Interviewer: The target is a eukaryotic E2 ubiquitin-conjugating enzyme: MTSSSATARKTLSKIACNRLQKELVEWQVNPPAGFKHKVTDNLQRWVIEVNGAAGTLYANETYQLQVDFPEHYPMEAPQVIFLPPAPLHPHIYSNGHICLDILYDSWSPAMTVGSICISILSMLSSSTVKQRPADNDRYVKNCRNGRSPKETRWWFHDDKV

The starting minibinder is: LYSEYEGEFADDFFYILRYFFRGFRRVYENREFRRYVRRLYDALRRRDYDEAFYYYRRMAESYNRHSPYRFTREDYERLFRNMIVLIKDLQ

The predicted pose of the binder on its target:
Amino acid sequence: MTSSSATARKTLSKIACNRLQKELVEWQVNPPAGFKHKVTDNLQRWVIEVNGAAGTLYANETYQLQVDFPEHYPMEAPQVIFLPPAPLHPHIYSNGHICLDILYDSWSPAMTVGSICISILSMLSSSTVKQRPADNDRYVKNCRNGRSPKETRWWFHDDKV
Amino acid sequence: LYSEYEGEFADDFFYILRYFFRGFRRVYENREFRRYVRRLYDALRRRDYDEAFYYYRRMAESYNRHSPYRFTREDYERLFRNMIVLIKDLQ
């Protein structure tokens, strides 16, 4: 198997499946403005088209997000990355990884794919510059598995010592 | 292991608890802990979230007494808020 996304994932829990079904219905009934959802054969992966907001540096630009759900979603955050080409932004690495706290240590089960998308568009819209993070080359060089360096479990803090 | 409980809600309730409470199965051997788990469960079935929080705190305190792991009050109260989101998804 040459696709890392298809063979390394665990089966979704019942809680994850139920939550995703509810979110899918909400996207069909009331999709967030500026986004289009593409359902794939892989139910553990969403691809979402993101349209840059008018009056921002990203106006008339379209990007794609890939959302991969962990077995224990929504107890754990989904993995969210931009597919190539990733937008030029101080919090978005050239490999598509996104430095946004709600994807890591600020994740809550109350958050949804819709709320993640809105937060990402807000992050894009607030920028006054188009550039990569200062540590982009070091970060991308050190990434071997496509994981964000800010991945943190939001539950019990083993590191409180 | 949880034979006195029936149905999908019970299965999901224990799935959530086992996910968040490291060593849950071992601590569950303790009679005091099991009693608080039962009271928490019953309160949630009635959707009495104030009573549920009371027994949740008792359960978390019992967990601290009977496991090698410790939750601060701030930590297990923050966890309860997240667990309630998940529980309401089941209901």

Designer: Every structure and every change in binding described here is computed, not measured.

Interviewer: What happens with Ile16Glu and Tyr19Phe, both in the binder's helix 1?

Designer: Predicted affinity falls sharply, and no reliable complex emerges. In the starting design, our baseline, Ile16 rests against target Ile15, while Tyr19 lies on target His72, Met75 and Glu76 and hydrogen-bonds to that glutamate. Burying a charge against Ile15 is probably costly, though this pair cannot separate the two effects.

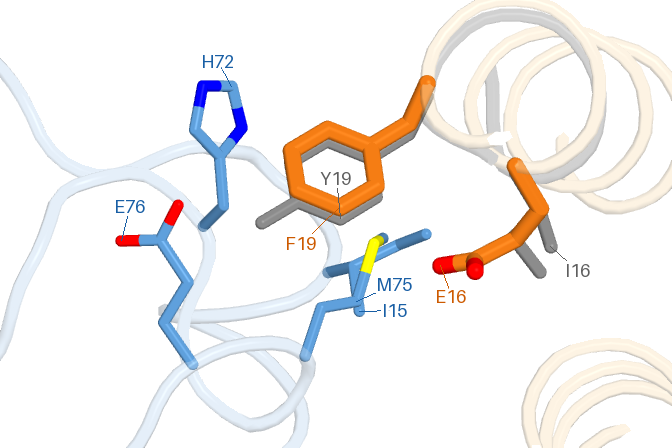
Ile16Glu and Tyr19Phe overlaid on the baseline pose, with old side chains gray, new ones orange, and target Ile15, His72, Met75 and Glu76 blue. Throughout, dashed lines are the polar contacts of just the one model drawn; some don't hold up in repeat predictions, and the text doesn't count them.

Interviewer: And Asn82Tyr with Leu86Lys, in helix 5?

Designer: The calculation strongly disfavors this variant and cannot place it with confidence. Both original residues touch target Pro109, and Leu86 also meets target Pro74 and Met75. That nonpolar surface offers little to compensate a lysine's charge, and tyrosine may crowd it.

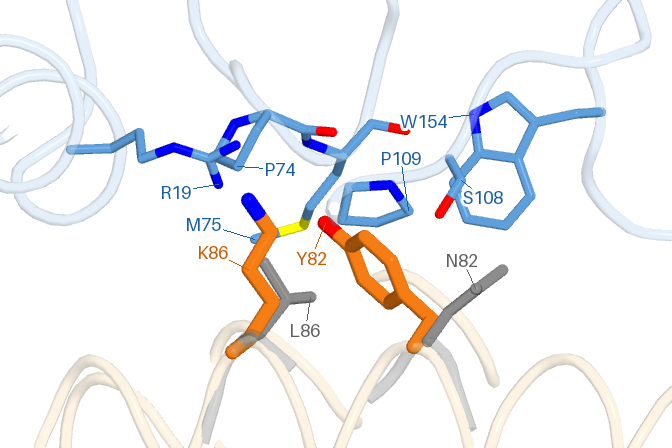
Asn82Tyr and Leu86Lys on the baseline pose, with target Arg19, Pro74, Met75, Ser108, Pro109 and Trp154.

Interviewer: How about Tyr19Asn with Leu90Trp?

Designer: Predicted binding is reduced. The small asparagine keeps none of the tyrosine's contacts. Near the end of helix 5, Leu90 only grazes target Ile15, whereas tryptophan packs against it and makes a backbone hydrogen bond with target Asn18. The binder shifts and gains some contacts, but its Glu8 and Asp12 lose their salt bridges to target Lys14.

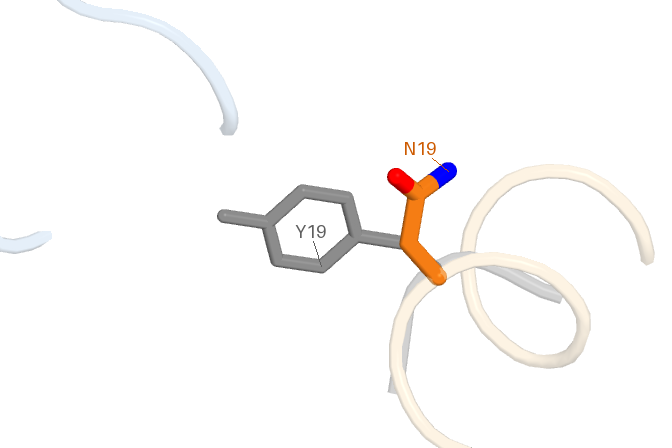
Tyr19Asn, with the old binder laid onto the new pose.

Interviewer: What does Tyr19Phe do alone?

Designer: Predicted binding is essentially unchanged, so tyrosine stays. Phenylalanine gives up the hydrogen bond but still covers target His72, Met75 and Glu76, and binder Arg22 now reaches target His157. The hydroxyl appears dispensable, which points to Ile16Glu as the damaging substitution in the first variant.

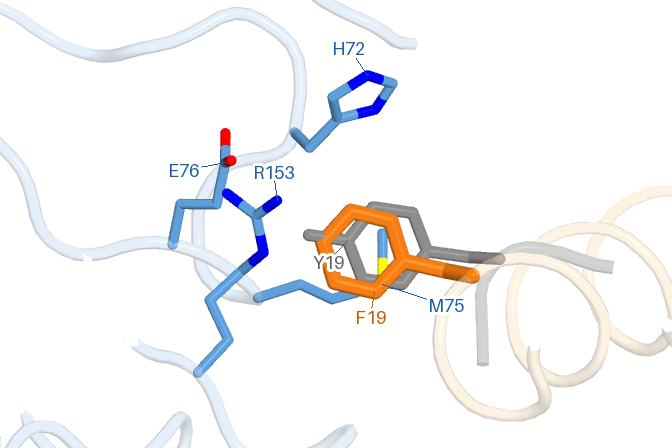
Tyr19Phe beside target His72, Met75, Glu76 and Arg153.

Interviewer: And Arg78Ser, in helix 5?

Designer: Predicted affinity holds about level. Neither side chain makes lasting contact with the target, so there is probably little to gain or lose.

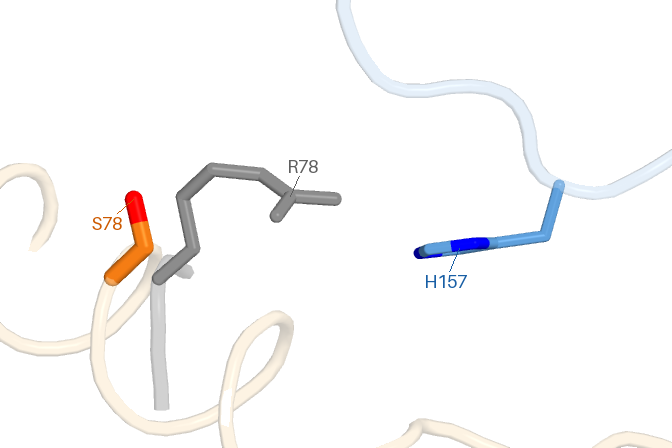
Arg78Ser, shown with target His157.

Interviewer: What about Tyr19Leu?

Designer: Predicted affinity is far lower, with no dependable bound structure. Leucine is hydrophobic but shorter and branched. Since phenylalanine is tolerated, I infer that the target surface at His72 and Met75 needs the reach and flat face of an aromatic ring.

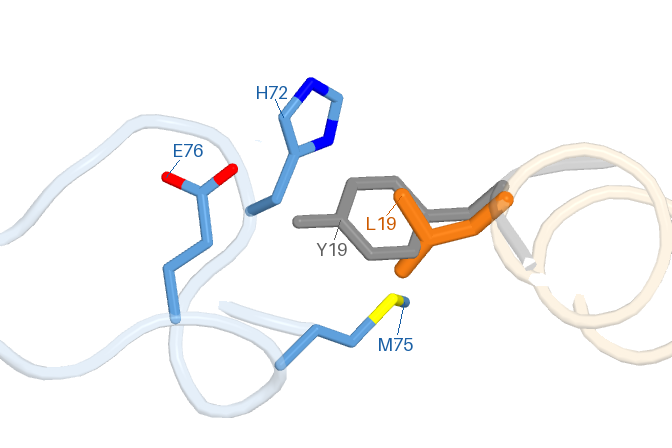
Tyr19Leu on the baseline pose, with target His72, Met75 and Glu76.

Interviewer: How does Leu86Val fare?

Designer: It is favored by the calculation and becomes the baseline. Leucine touches target Pro74, Met75 and Pro109, while valine sits against target Ile15 and Pro109. The binder shifts, bringing its Ile16 onto target Met75. A shorter nonpolar side chain may let both helices settle more comfortably.

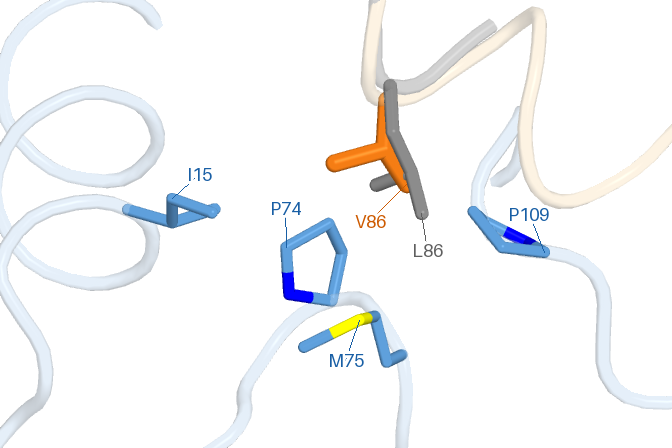
Leu86Val among target Ile15, Pro74, Met75 and Pro109.

Interviewer: From there, what do Ala60Val and Val86Ile do?

Designer: They leave predicted binding about the same, and neither is kept. Position 60, in helix 4, has no stable target contact either way. Isoleucine retains valine's partners and adds target Met75, while the pose adjusts and binder Leu79 meets target Phe156. Extra contacts need not mean higher predicted affinity.

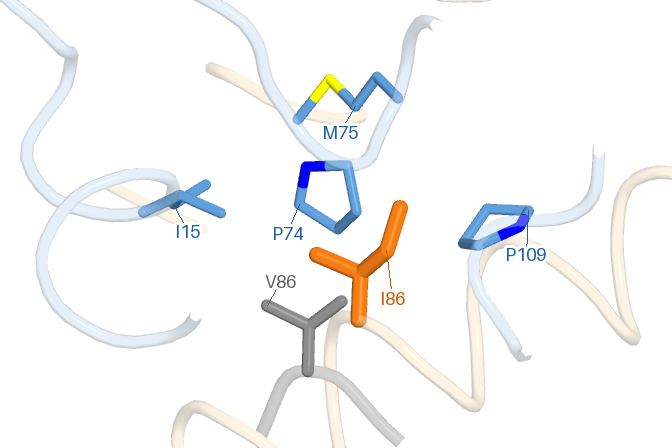
Val86Ile among target Ile15, Pro74, Met75 and Pro109.

Interviewer: And Tyr19Phe on this baseline?

Designer: The calculation has no real preference. Tyrosine now touches just target His72 and Met75. Phenylalanine keeps those and adds target Glu76 and His157, without evident benefit.

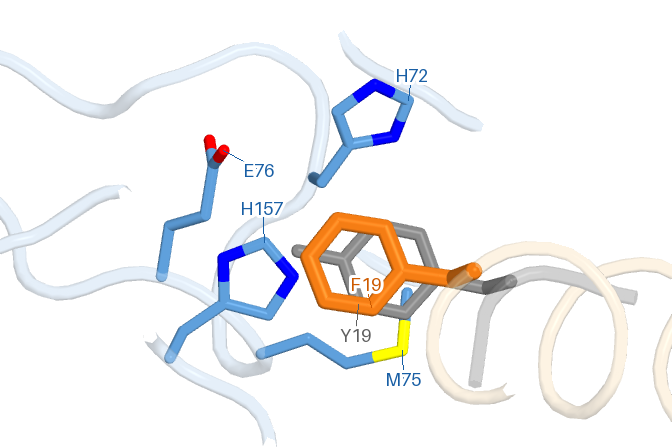
Tyr19Phe with target His72, Met75, Glu76 and His157.

Interviewer: What about Tyr19Leu with Asn82Phe?

Designer: Predicted binding is greatly reduced, and the binder has no convincing placement. The ring on target His72 and Met75 is removed, and a bulky group replaces the asparagine at target Pro109. Tyr19Leu alone was similarly damaging earlier, so this says little about Phe82.

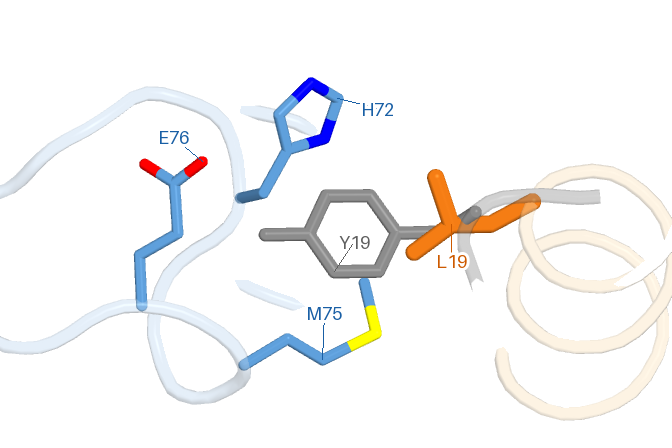
Tyr19Leu overlaid on the baseline pose, near target His72, Met75 and Glu76.

Interviewer: And Phe20Tyr in helix 1, with Asp75Gln in helix 5?

Designer: Predicted affinity rises, and both are carried forward. Either ring at position 20 leans on target Met75, and binder position 75 stays out of steady contact. The pair adds a hydroxyl and removes a negative charge, but the contacts do not explain the gain or assign it to either substitution.

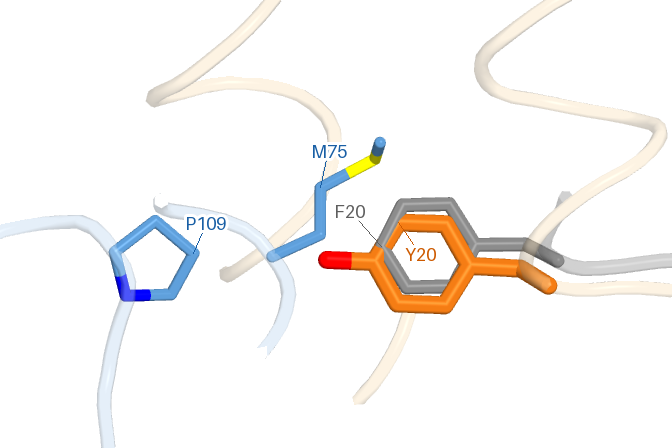
Phe20Tyr beside target Met75 and Pro109.

Interviewer: What does Asp89Glu do in helix 5?

Designer: It is predicted to boost binding and joins the baseline. Aspartate has a salt bridge to target Arg19 and a backbone hydrogen bond with target Lys22. Glutamate lacks that hydrogen bond here but keeps the bridge and also packs along Arg19, while binder Leu90 settles onto target Ile15. The extra methylene plausibly lets the same charge meet the arginine more snugly.

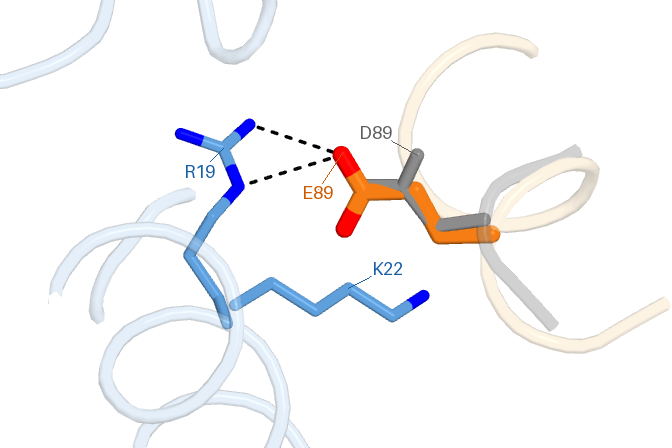
Asp89Glu with target Arg19 and Lys22.

Interviewer: How does Tyr19Phe behave in this setting?

Designer: Predicted affinity hardly moves. Both rings cover target His72 and Met75, and phenylalanine's added contact with target Glu76 brings no clear advantage. Tyrosine remains.

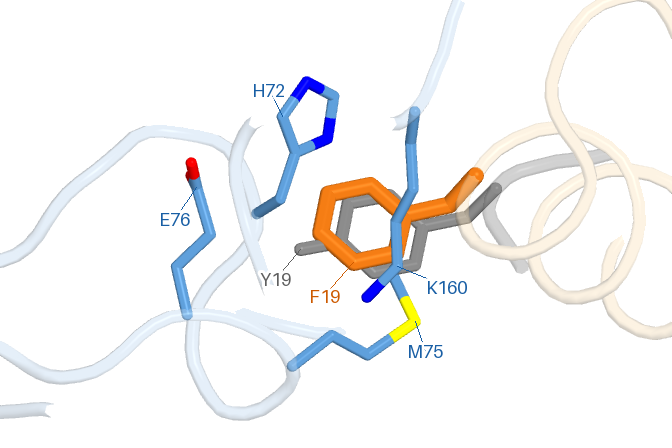
Tyr19Phe with target His72, Met75, Glu76 and Lys160.

Interviewer: What about Asp12Tyr in helix 1, with Asn82Gln?

Designer: That variant is disfavored by the calculation. Glutamine touches target Pro109 as asparagine does. Tyr12 lies against target Lys14 and Ile15 and hydrogen-bonds to target Asn18, but the aspartate's salt bridge to Lys14 disappears, as does the one from binder Glu8. The new contacts seem not to repay the lost charge pairing, although Gln82 may contribute.

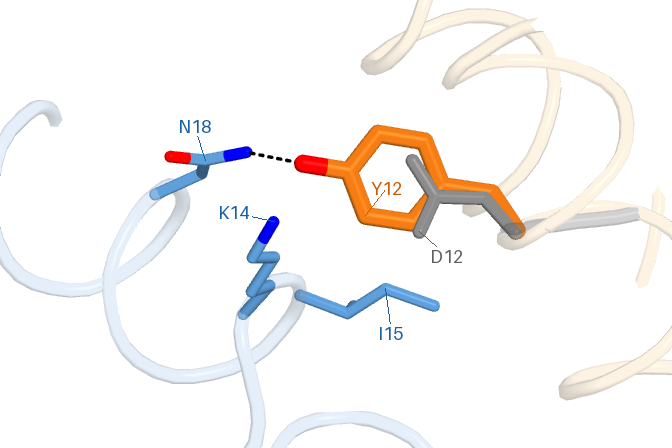
Asp12Tyr with target Lys14, Ile15 and Asn18, the old binder laid onto the new pose.

Interviewer: And Tyr19Phe together with Tyr28Phe?

Designer: Predicted binding is effectively unchanged, and so is the baseline. Phe19 again keeps target His72 and Met75 and adds Glu76. Position 28, in helix 2, makes no persistent target contact with either ring.

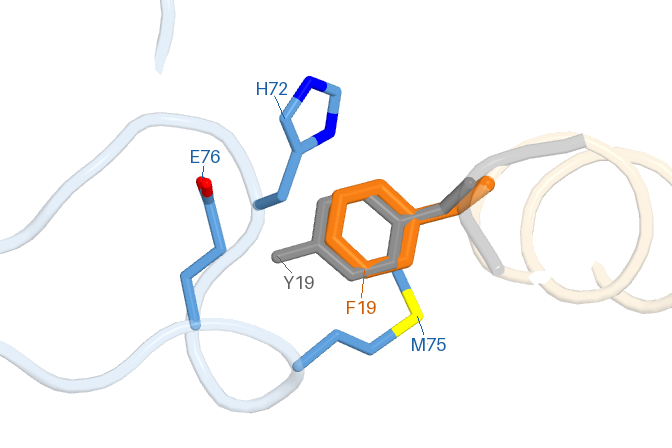
Tyr19Phe against target His72, Met75 and Glu76.

Interviewer: What happens with Leu90Lys?

Designer: It is predicted to diminish binding. Leucine rests on target Ile15, whereas lysine only brushes target Ile15 and Asn18, and the pose moves. It apparently gives up packing without gaining a firm polar interaction.

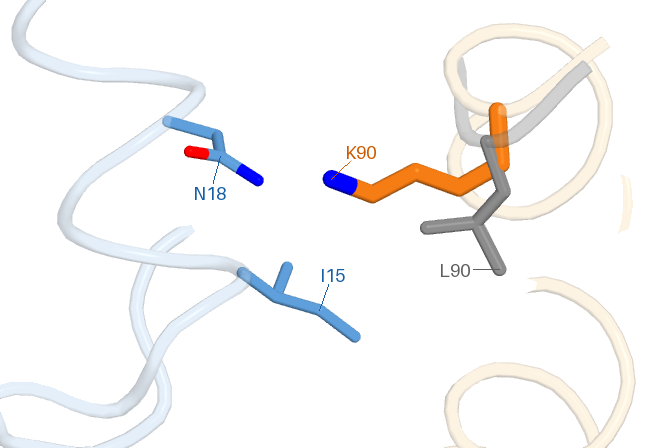
Leu90Lys near target Ile15 and Asn18.

Interviewer: How about Asp12Glu with Val85Glu?

Designer: Predicted affinity falls steeply. Val85, in helix 5, fits against target Pro109 and Ala110, which glutamate scarcely contacts. Glu12 still touches target Ile15, but both salt bridges to target Lys14 vanish as the binder shifts. Binder Tyr15 leaves target Ser13 and Ile15, though it gains a hydrogen bond to target Glu76. A charge facing a nonpolar patch could be responsible, as could the longer acid at position 12.

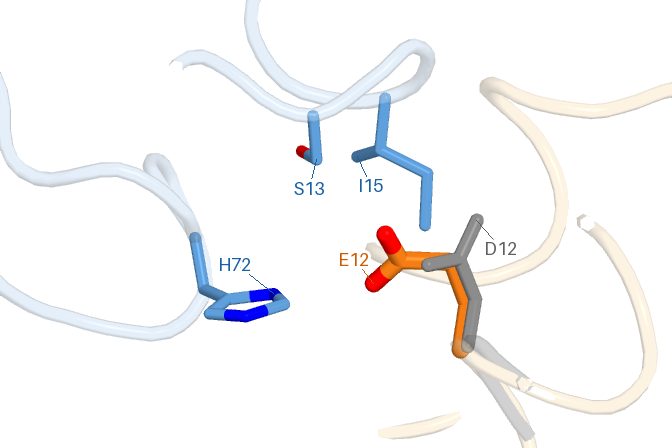
Asp12Glu with target Ser13, Ile15 and His72, the old binder laid onto the new pose.

Interviewer: And Leu79Ile with Leu90Asn, both in helix 5?

Designer: Predicted binding is improved, and both are kept. Position 79 has no steady target contact before or after. Asn90 trades leucine's packing on target Ile15 for a hydrogen bond to target Asn18. A short amide may find a polar partner where lysine does not, but its effect cannot be separated from that of Ile79.

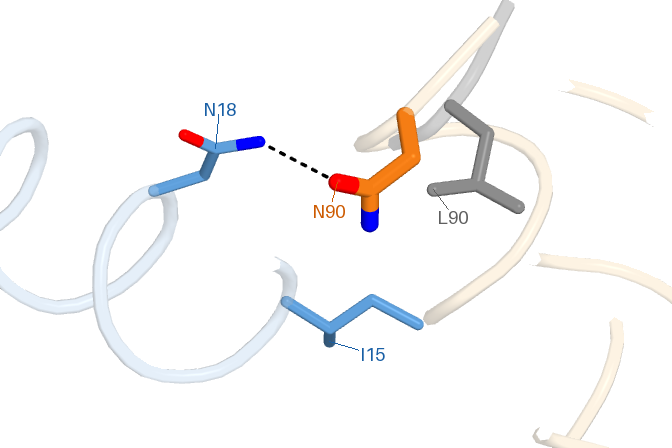
Leu90Asn near target Ile15 and Asn18.

Interviewer: Which design comes out best overall?

Designer: That one, with predicted affinity far higher than at the start. It carries Phe20Tyr, Asp75Gln, Leu79Ile, Leu86Val, Asp89Glu and Leu90Asn: LYSEYEGEFADDFFYILRYYFRGFRRVYENREFRRYVRRLYDALRRRDYDEAFYYYRRMAESYNRHSPYRFTREQYERIFRNMIVVIKENQ

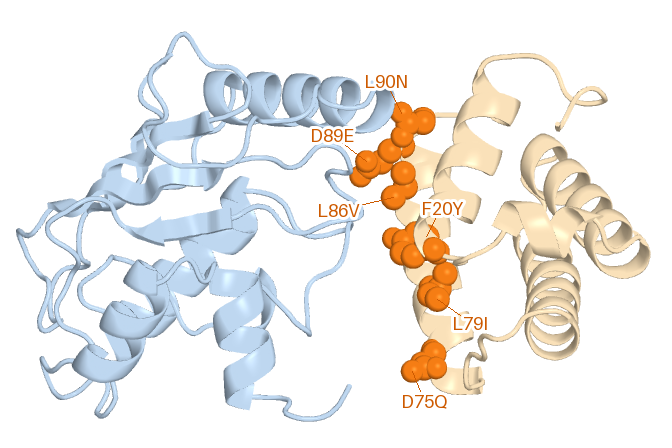
The final complex, with the target pale blue, the binder pale orange and side chains that differ from the start as orange spheres.

Interviewer: So what does this target want from a binder?

Designer: The predictions favor a largely nonpolar center built from helices 1 and 5. On helix 1, Tyr15, Ile16 and aromatic rings at 19 and 20 cover target Ile15, His72 and Met75, with tyrosine or phenylalanine serving equally at 19. On helix 5, Asn82, Val85 and Val86 gather around target Pro109. Valine is preferred to leucine at 86, and isoleucine appears comparable to valine.

Around that center, they favor matched polar groups: binder Glu8 and Asp12 for target Lys14, glutamate at 89 for target Arg19, and possibly asparagine at 90 for target Asn18. They disfavor losing the ring at 19 or placing lysine at 90. Paired substitutions also suggest avoiding charges at 16, 85 and 86, and changes that break the salt bridges to target Lys14.